# Substitutions at the interface of an antibody Fv with a cyclase

The binder covers a surface of loops, strands and adjoining helices on a cyclase from the Terrabacteria group. Every structure here is predicted, and every binding outcome is inferred from those structures rather than measured.

Target sequence: MATMFVKHTVNDYASWKRVYDDFAQYRKENGVTGASVHRDAADPNTLVVTHQFGSLSQAQAFANSEELKSTMEKAGVSGPPEIWFTEDVESTPY

Starting Fv: VH: QVQLVQSGAEVKKPGASVKVSCKAFGYTFTNSTIHWVRQAPGQGLEWVGWIHMNVDLQNYAQKFQGRVTMTRDTSISTAYMELSRLRSDDTAVYYCARWVFGRQALDIWGQGTMVTVSS VL: DIQMTQSPSSVSASVGDRVTIACRASESIRNRLNWYQQRPGKAPQLLIYAASNLQSGVPSRFSGSGSGTDFTLTINSLQPEDFATYYCQQNYGWSGTFGGGTKLEIK

Backbone model:
Amino acid sequence: MATMFVKHTVNDYASWKRVYDDFAQYRKENGVTGASVHRDAADPNTLVVTHQFGSLSQAQAFANSEELKSTMEKAGVSGPPEIWFTEDVESTPY
Amino acid sequence: QVQLVQSGAEVKKPGASVKVSCKAFGYTFTNSTIHWVRQAPGQGLEWVGWIHMNVDLQNYAQKFQGRVTMTRDTSISTAYMELSRLRSDDTAVYYCARWVFGRQALDIWGQGTMVTVSS
Amino acid sequence: DIQMTQSPSSVSASVGDRVTIACRASESIRNRLNWYQQRPGKAPQLLIYAASNLQSGVPSRFSGSGSGTDFTLTINSLQPEDFATYYCQQNYGWSGTFGGGTKLEIK
């Protein structure tokens, strides 16, 4: 299992969230099995977003899609995003 | 030592293409974005576009859309900018520069590549 | 898209003077504004990021201020090495447009 991390700043959170939520069906159809949205505590317009995938290749295909690029532009993402991939090792509820 | 080293000067005729390279040293190339900025003789800085080094993501200034292509080869830590259908007003120094997300700014610049377009 | 207007286009000043350079955006860019210095024959260098934060190694005589559409770069007690061209740049959208530049010359 793999996780794609995206860190980016947005122009307006509410506008970004509306576009993000409208993209939900595309995420499901393209292999996203889980997601989380985090706002930086010091700068709430800086976001960390995670997307879980069954494989690294699915994560990379999603990250390279024209649909994601156009959606980030529409959502008001400011400047180039920071994007990286991890292999999932564990997740522990307490 | 963090630096960006660009390919040498080019002289081209109108209608030709040019491909400028930008090789990175001293940092993790795949965790960055490279911007291209040009400067015509005696003129100001003009943003051309950027390319992400980790994913297939780029953005070009509207006036260059359809004429510019930015690519990368991460195995040799090198970014490329290709400009086609050259005109005399494309004569400029072309810079590459590293984008730093934490500052959202261009902190390291290449030395520049002079591209001269003349008939 | 976002237009950056820089003024003045040039300024003549003496060592020790205080100089202020203005940059105006065509729409609000919040604090997404950088300043660069370019000495003759050299590549630009980052001075200020996020409108007011000094890049490492930049002397404290440089300062930036502003938000929204109106921004300023101030140089207090001008030094000989400060005679250069200064550019603002927005990074609010996916583009990185520059102002037209301000050339600072010896009076």
């Amino acid at each position: 299992m793999a996780t794609m991390f995206v860190k980016h700043t947005v122009n307006d959170y509410a506008s970004w969230k509306r576009v993000y939520d409208d993209f939900a069906q595309y995420r499901k159809e393209n292999g996203v099995t889980g997601a989380s949205v985090h706002r930086d505590a010091a700068d709430p317009n800086t976001l960390v977003v995670t997307h879980q995938f069954g494989s690294l290749s699915q994560a990379q295909a999603f990250a390279n899609s024209e649909e994601l690029k156009s959606t980030m532009e529409k959502a008001g993402v400011s400047g180039p995003p920071e994007i990286w991939f991890t292999e999932d090792v564990e997740s522990t509820p307490y | 030592q963090v630096q960006l080293v660009q390919s040498g000067a080019e002289v081209k005729k109108p209608g030709a293409s040019v491909k400028v390279s930008c090789k990175a040293f001293g940092y993790t190339f795949t965790n960055s974005t490279i911007h291209w900025v040009r400067q015509a003789p005696g003129q100001g800085l003009e943003w051309v576009g950027w390319i992400h080094m980790n994913v297939d993501l780029q953005n070009y200034a509207q006036k260059f859309q359809g004429r510019v292509t930015m690519t990368r080869d991460t195995s040799i830590s090198t970014a490329y900018m290709e400009l086609s259908r050259l005109r005399s007003d494309d004569t400029a120094v072309y810079y590459c520069a590293r984008w730093v997300f934490g500052r959202q700014a261009l902190d390291i610049w290449g030395q520049g590549t002079m591209v001269t377009v003349s008939s | 898209d976002i237009q950056m207007t820089q003024s003045p286009s040039s300024v003549s000043a003496s060592v020790g003077d205080r100089v202020t350079i203005a940059c105006r955006a065509s729409e609000s860019i919040r604090n997404r504004l950088n300043w660069y210095q370019q000495r003759p024959g050299k590549a630009p260098q980052l001075l200020i990021y996020a409108a007011s934060n000094l890049q490492s190694g930049v002397p404290s005589r440089f300062s930036g201020s502003g938000s929204g559409t109106d921004f300023t770069l101030t140089i207090n007690s001008l030094q000989p090495e400060d005679f250069a061209t200064y550019y603002c740049q927005q990074n609010y959208g996916w583009s990185g447009t520059f102002g037209g530049g301000t050339k600072l010359e010896i009076k």

The prefixes H: and L: mark the binder's heavy and light chains, each numbered sequentially; unprefixed residues belong to the target. Each candidate is made from the baseline, the best design so far, and its substitutions carry forward only if it becomes the new baseline.

## The light-chain loops and CDR-H2

Candidate 1 combines L:R30Q, L:R32Y, L:Y92L and L:W94V. The original arginines hydrogen-bond to N11 and S78, the tyrosine rests against N11, and the tryptophan covers helical K69, M72 and E73. The predicted grip on the target loosens. Both arginine bonds and the N11 packing disappear, and L:V94 only grazes V77 and G79. Any of these losses could contribute.

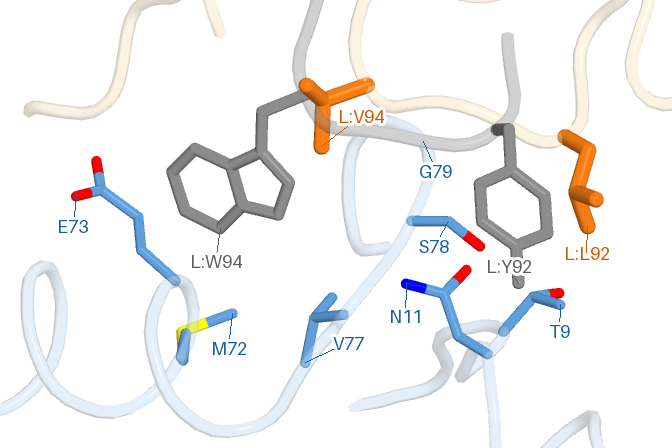
L:W94V and L:Y92L near N11, M72, E73 and S78, with old side chains gray, new ones orange and target residues blue. Dashes in these pictures mark polar contacts in a single prediction; some don't hold up in repeat predictions, and the text doesn't count them.

Candidate 2 carries H:D56P, replacing an aspartate that lies against N64 and bonds to it through the binder's backbone. It is predicted to bind less strongly than the baseline. Proline keeps the packing but loses the bond, probably because it has no amide hydrogen to donate.

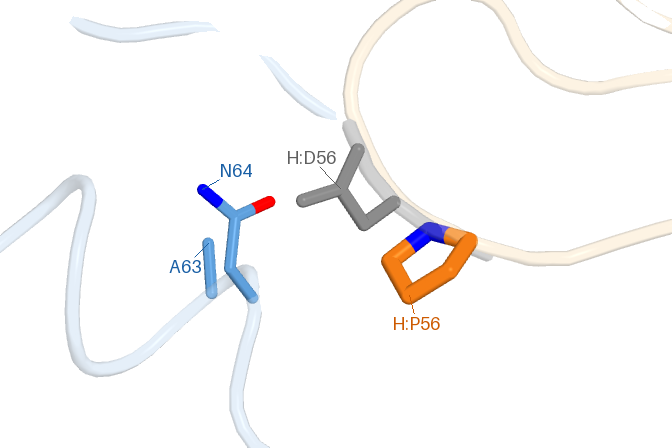
H:D56P beside A63 and N64.

Candidate 3 combines H:W50M, H:Q104T, L:Y92H and L:W94L. H:W50 touches P80, H:Q104 grazes T9 and S78, L:Y92 meets N11 and S78, and L:W94 covers the helix. Affinity is estimated to be lower than the baseline's. Methionine retains P80, but leucine misses K69 and M72, and two backbone bonds to S78 vanish, suggesting a poorer hold on both helix and loop.

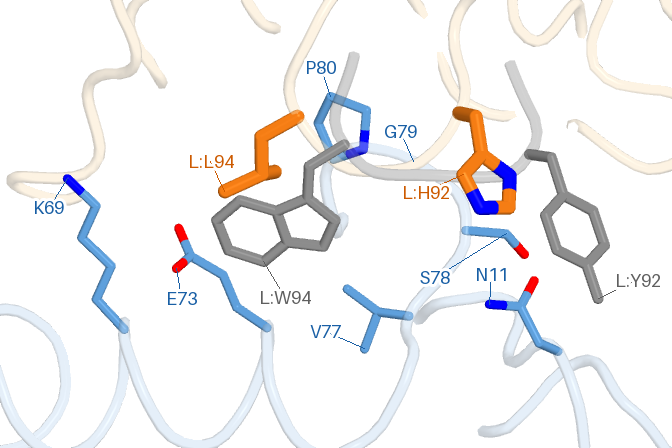
L:W94L and L:Y92H with N11, K69, E73, S78 and P80.

Candidate 4 carries L:N91H in CDR-L3, where the asparagine's backbone bonds to S78. It is a stronger predicted hit and becomes the baseline. Histidine keeps that bond, adds another to S78 and pairs backbones with G79, which plausibly secures the target loop.

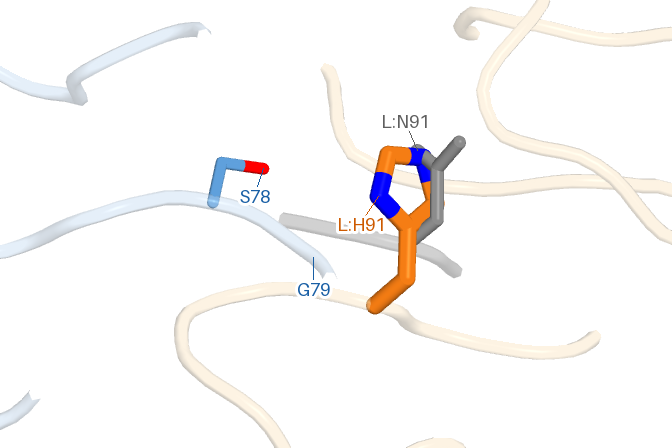
L:N91H beside S78 and G79.

Candidate 5 combines H:N31D, H:H52Q, H:L57D and L:W94F. H:N31 bonds to E82 and H:H52 to the P81 backbone, while H:L57 and L:W94 share K69, M72 and P81. The modelled grip loosens sharply. No reliable pose emerges, so contacts cannot explain the result; placing carboxylates beside acidic E82 and nonpolar M72 may be costly.

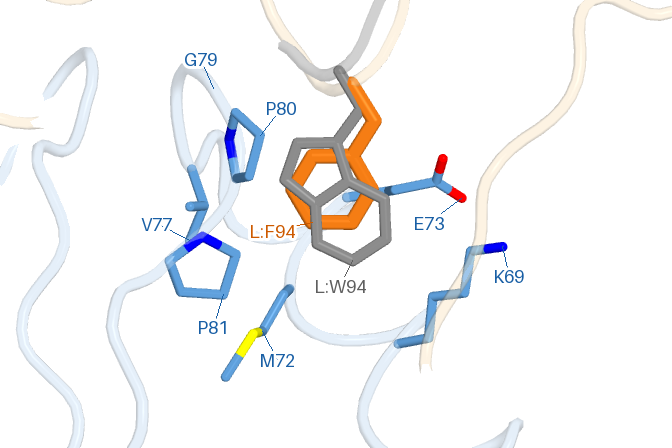
The L:W94F site with K69, M72, E73 and P81.

Candidate 6 combines H:V55Y, H:W99L, L:G93Y and L:W94D. The old residues contact, respectively, I83 and F85, P80, the G79 backbone, and the helix. It is predicted to bind far less strongly than the baseline. H:Y55 gains W84 and a bond to F85, but both light-chain positions lose their G79 bonds and aspartate leaves the helix. Tyrosine may be too bulky for the glycine site.

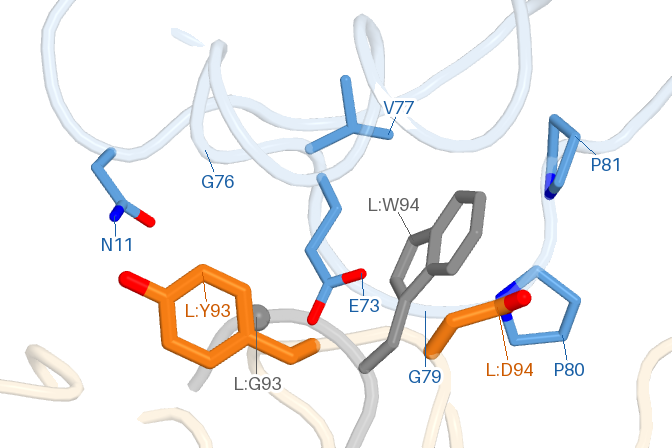
L:W94D and L:G93Y near E73, G76, V77 and G79.

Candidate 7 pairs H:H52Y with H:L57N. The histidine bonds to the P81 backbone, and the leucine lies against K69, M72 and P81. Estimated affinity falls far below the baseline's. Tyrosine gains contacts from P80 to I83, but asparagine keeps only K69, and neighbouring packing on I83 and N64 is lost. Reduced nonpolar contact may outweigh the gains.

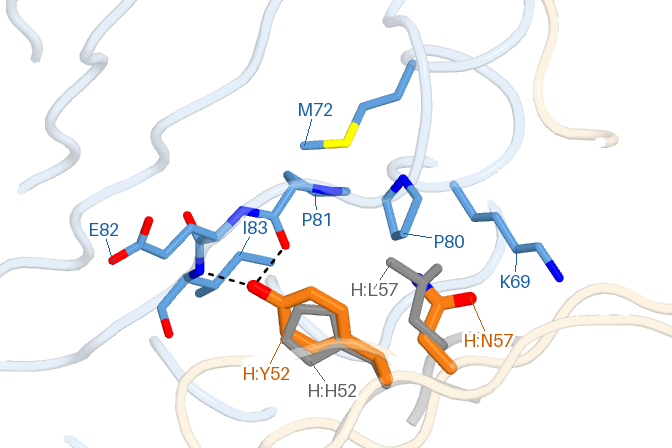
H:H52Y and H:L57N with K69, M72, P81 and I83.

## CDR-H1, CDR-L1 and CDR-H3

Candidate 8 pairs H:S32G with L:R30I. The serine has no lasting target contact, while the arginine touches N11 and bonds to its backbone. The variant is a stronger predicted hit and becomes the baseline. Glycine brushes P81, and isoleucine stays against N11 without the bond. These contacts do not explain the gain.

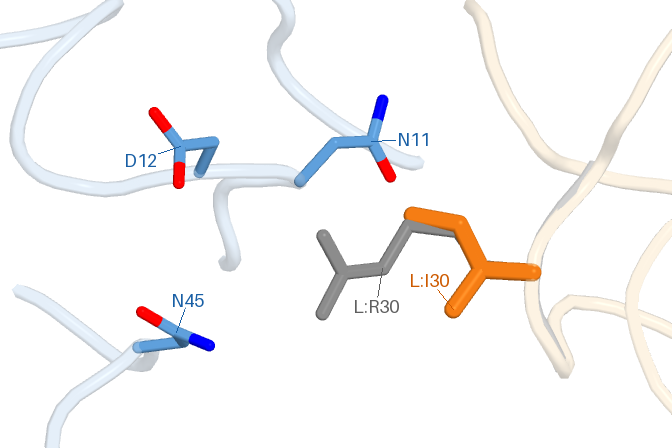
L:R30I near N11, D12 and N45.

Candidate 9 pairs H:W99Y with L:R32Y. The tryptophan rests on P80, and the arginine bonds to V10, N11 and S78. The predicted grip loosens greatly. H:Y99 retains P80, but L:Y32 only skims T9 and S78, and L:H91 loses its backbone bonds. Tyrosine probably cannot bridge the two target loops as arginine's several donors do.

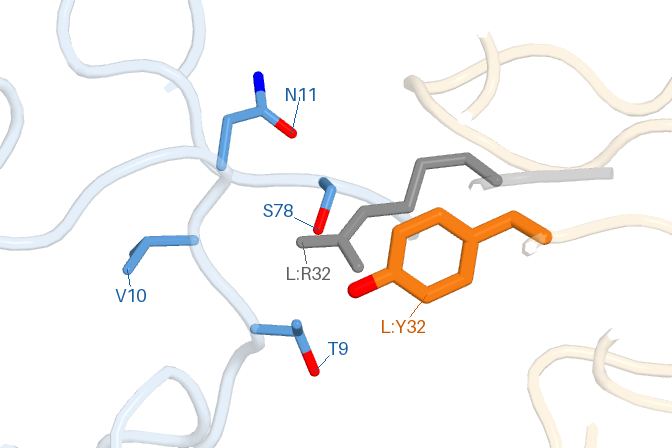
L:R32Y with T9, V10, N11 and S78.

Candidate 10 pairs H:T33W with H:F101Q. The threonine touches P80, and the phenylalanine spans strand residues K7, H8, T46 and E82. Computed binding is far weaker than the baseline's. Tryptophan extends to P81 and E82, but glutamine keeps only E82, and H:N31 loses its backbone bond to I83. Crowding and reduced strand coverage are both possible causes.

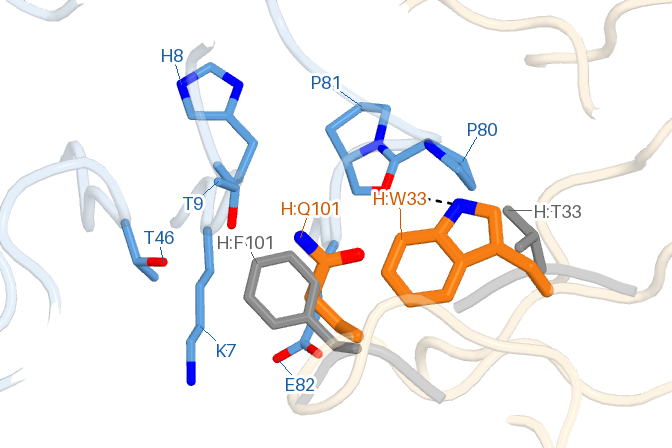
H:F101Q and H:T33W with K7, H8, T46, P80 and E82.

Candidate 11 pairs H:F101V with H:Q104G, replacing the same phenylalanine and a glutamine that grazes T9, S78 and G79. Affinity is estimated to be higher, and the variant becomes the baseline. Valine contacts K7, H8, P81 and E82, while glycine makes no steady contact. H:H35 gains P80, H:W99 gains G79 and H:H52 bonds to I83, suggesting that a less bulky CDR-H3 permits closer seating.

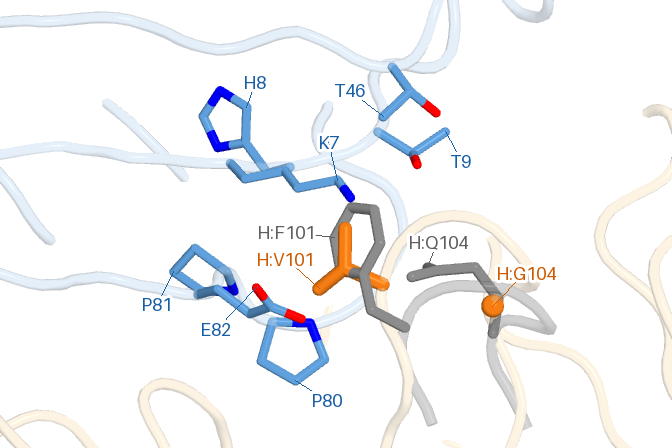
H:F101V and H:Q104G with K7, H8, P81 and E82.

## CDR-L3 and the heavy-chain loops

Candidate 12 carries L:W94F alone. The tryptophan lies across helix and loop and bonds to the G79 backbone. The variant is a predicted hit comparable to the baseline, which is retained. Phenylalanine loses the bond but keeps the packing and adds P80, so aromatic coverage seems to matter more than that bond.

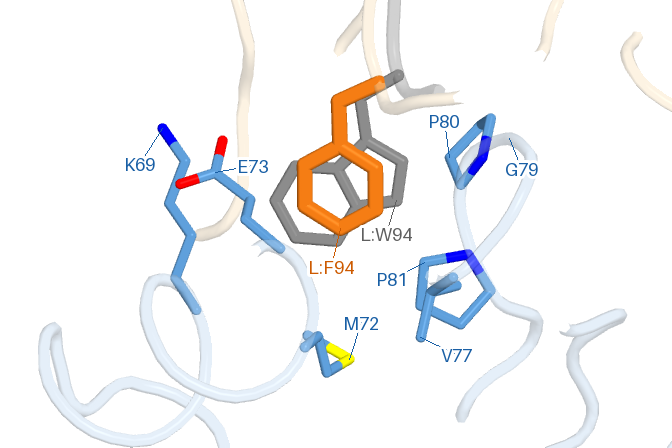
L:W94F against K69, M72, E73, G79 and P80.

Candidate 13 combines H:M53G, H:L57M, L:W94F and L:G96F. H:M53 and L:G96 lack steady target contacts, while H:L57 and L:W94 share K69, M72 and P81. The predicted grip tightens, and all four substitutions enter the baseline. L:F96 reaches G79 and P80, H:M57 keeps K69 and P81, and H:N59 engages K69, although CDR-H2 loses two bonds to the target backbone. Filling space beside P80 may help, but no substitution can be credited alone.

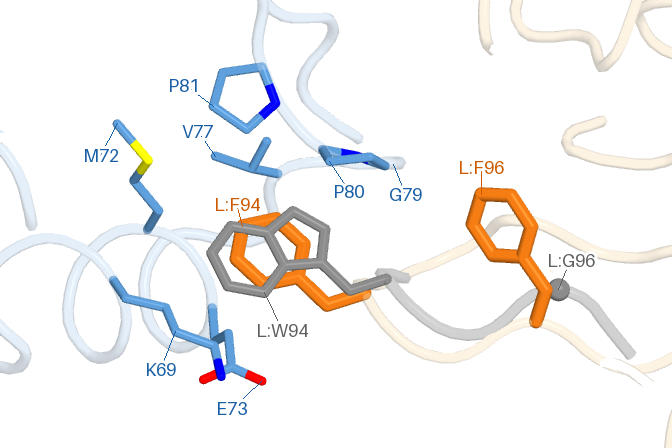
L:W94F and L:G96F with K69, M72, G79 and P80.

Candidate 14 pairs H:T33R with L:Y92H. The threonine touches P80, and the tyrosine holds N11 through packing and a backbone bond. The variant is expected to bind far less strongly than the baseline. The pose shifts, leaving both new residues with only glancing contacts. A long, charged side chain may fit poorly beside P80.

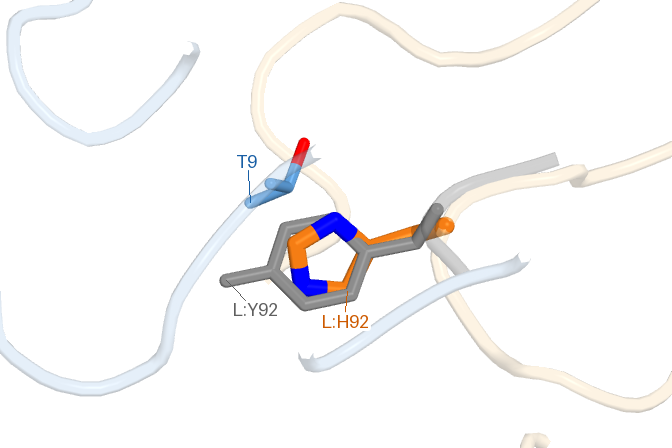
L:Y92H near T9, with the previous binder superimposed on the new pose.

Candidate 15 pairs H:D56E with L:Y92K, at positions touching N64 and N11 respectively. Estimated affinity is close to that of the baseline, which stays. Both backbone bonds survive although lysine loses the N11 packing, suggesting that these positions act mainly through the main chain.

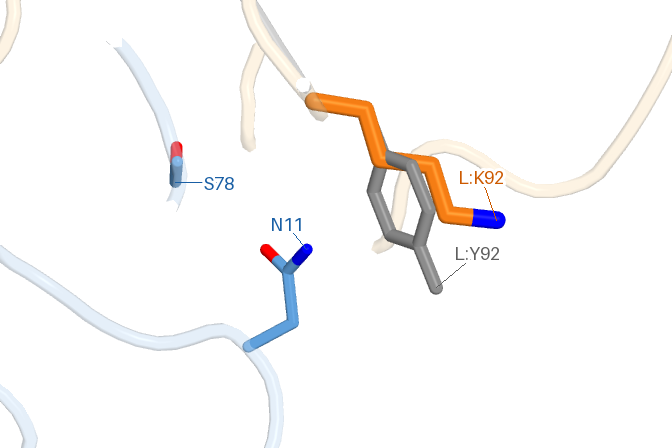
L:Y92K near N11 and S78.

Candidate 16 pairs the reversions H:V101F and L:F94W. The valine contacts K7, H8, P81 and E82, and the phenylalanine covers helix and loop. The variant is a far weaker predicted hit than the baseline. H:F101 trades P81 for T46, while L:W94 regains the G79 bond but loses V77 and P80. The larger side chains may no longer fit the remodelled interface.

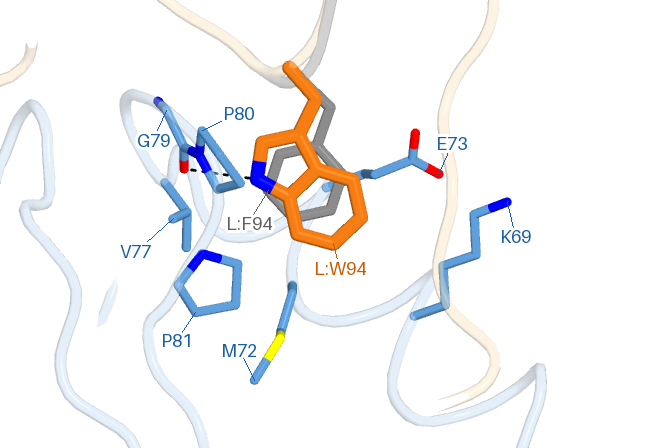
L:F94W with K69, M72, V77, G79 and P80.

## The whole interface

Candidate 13 is the best design, with predicted binding far stronger than at the start. It carries H:S32G, H:M53G, H:L57M, H:F101V, H:Q104G, L:R30I, L:N91H, L:W94F and L:G96F.

Final Fv: VH: QVQLVQSGAEVKKPGASVKVSCKAFGYTFTNGTIHWVRQAPGQGLEWVGWIHGNVDMQNYAQKFQGRVTMTRDTSISTAYMELSRLRSDDTAVYYCARWVVGRGALDIWGQGTMVTVSS VL: DIQMTQSPSSVSASVGDRVTIACRASESIINRLNWYQQRPGKAPQLLIYAASNLQSGVPSRFSGSGSGTDFTLTINSLQPEDFATYYCQQHYGFSFTFGGGTKLEIK

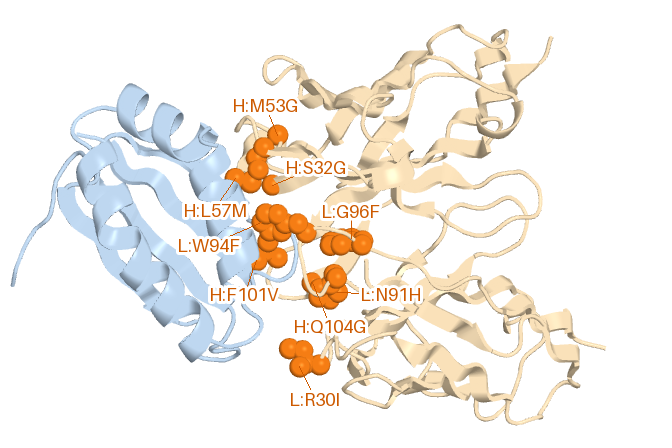
The final complex, with the target pale blue, the binder pale orange and side chains that differ from the start as orange spheres.

The predictions favor a binder that encloses the loop from S78 to P81. H:T33 and the rings of H:H35, H:W50, H:W99 and L:F96 surround P80, while L:R32, L:H91 and the glycine L:G93 supply hydrogen bonds to S78 and G79. The helical surface favors an aromatic residue at L:94 and leucine or methionine at H:57. The strands favor compact nonpolar residues at H:55 and H:101, with H:H52 bonding to the I83 backbone. H:56 and L:92 appear to tolerate some change if their backbone bonds persist.

The predictions disfavor proline at H:56. They also argue against nonaromatic residues at L:94, polar residues at H:57, bulk at H:33 or L:93, and tyrosine at L:32, although these lessons come only from combined substitutions.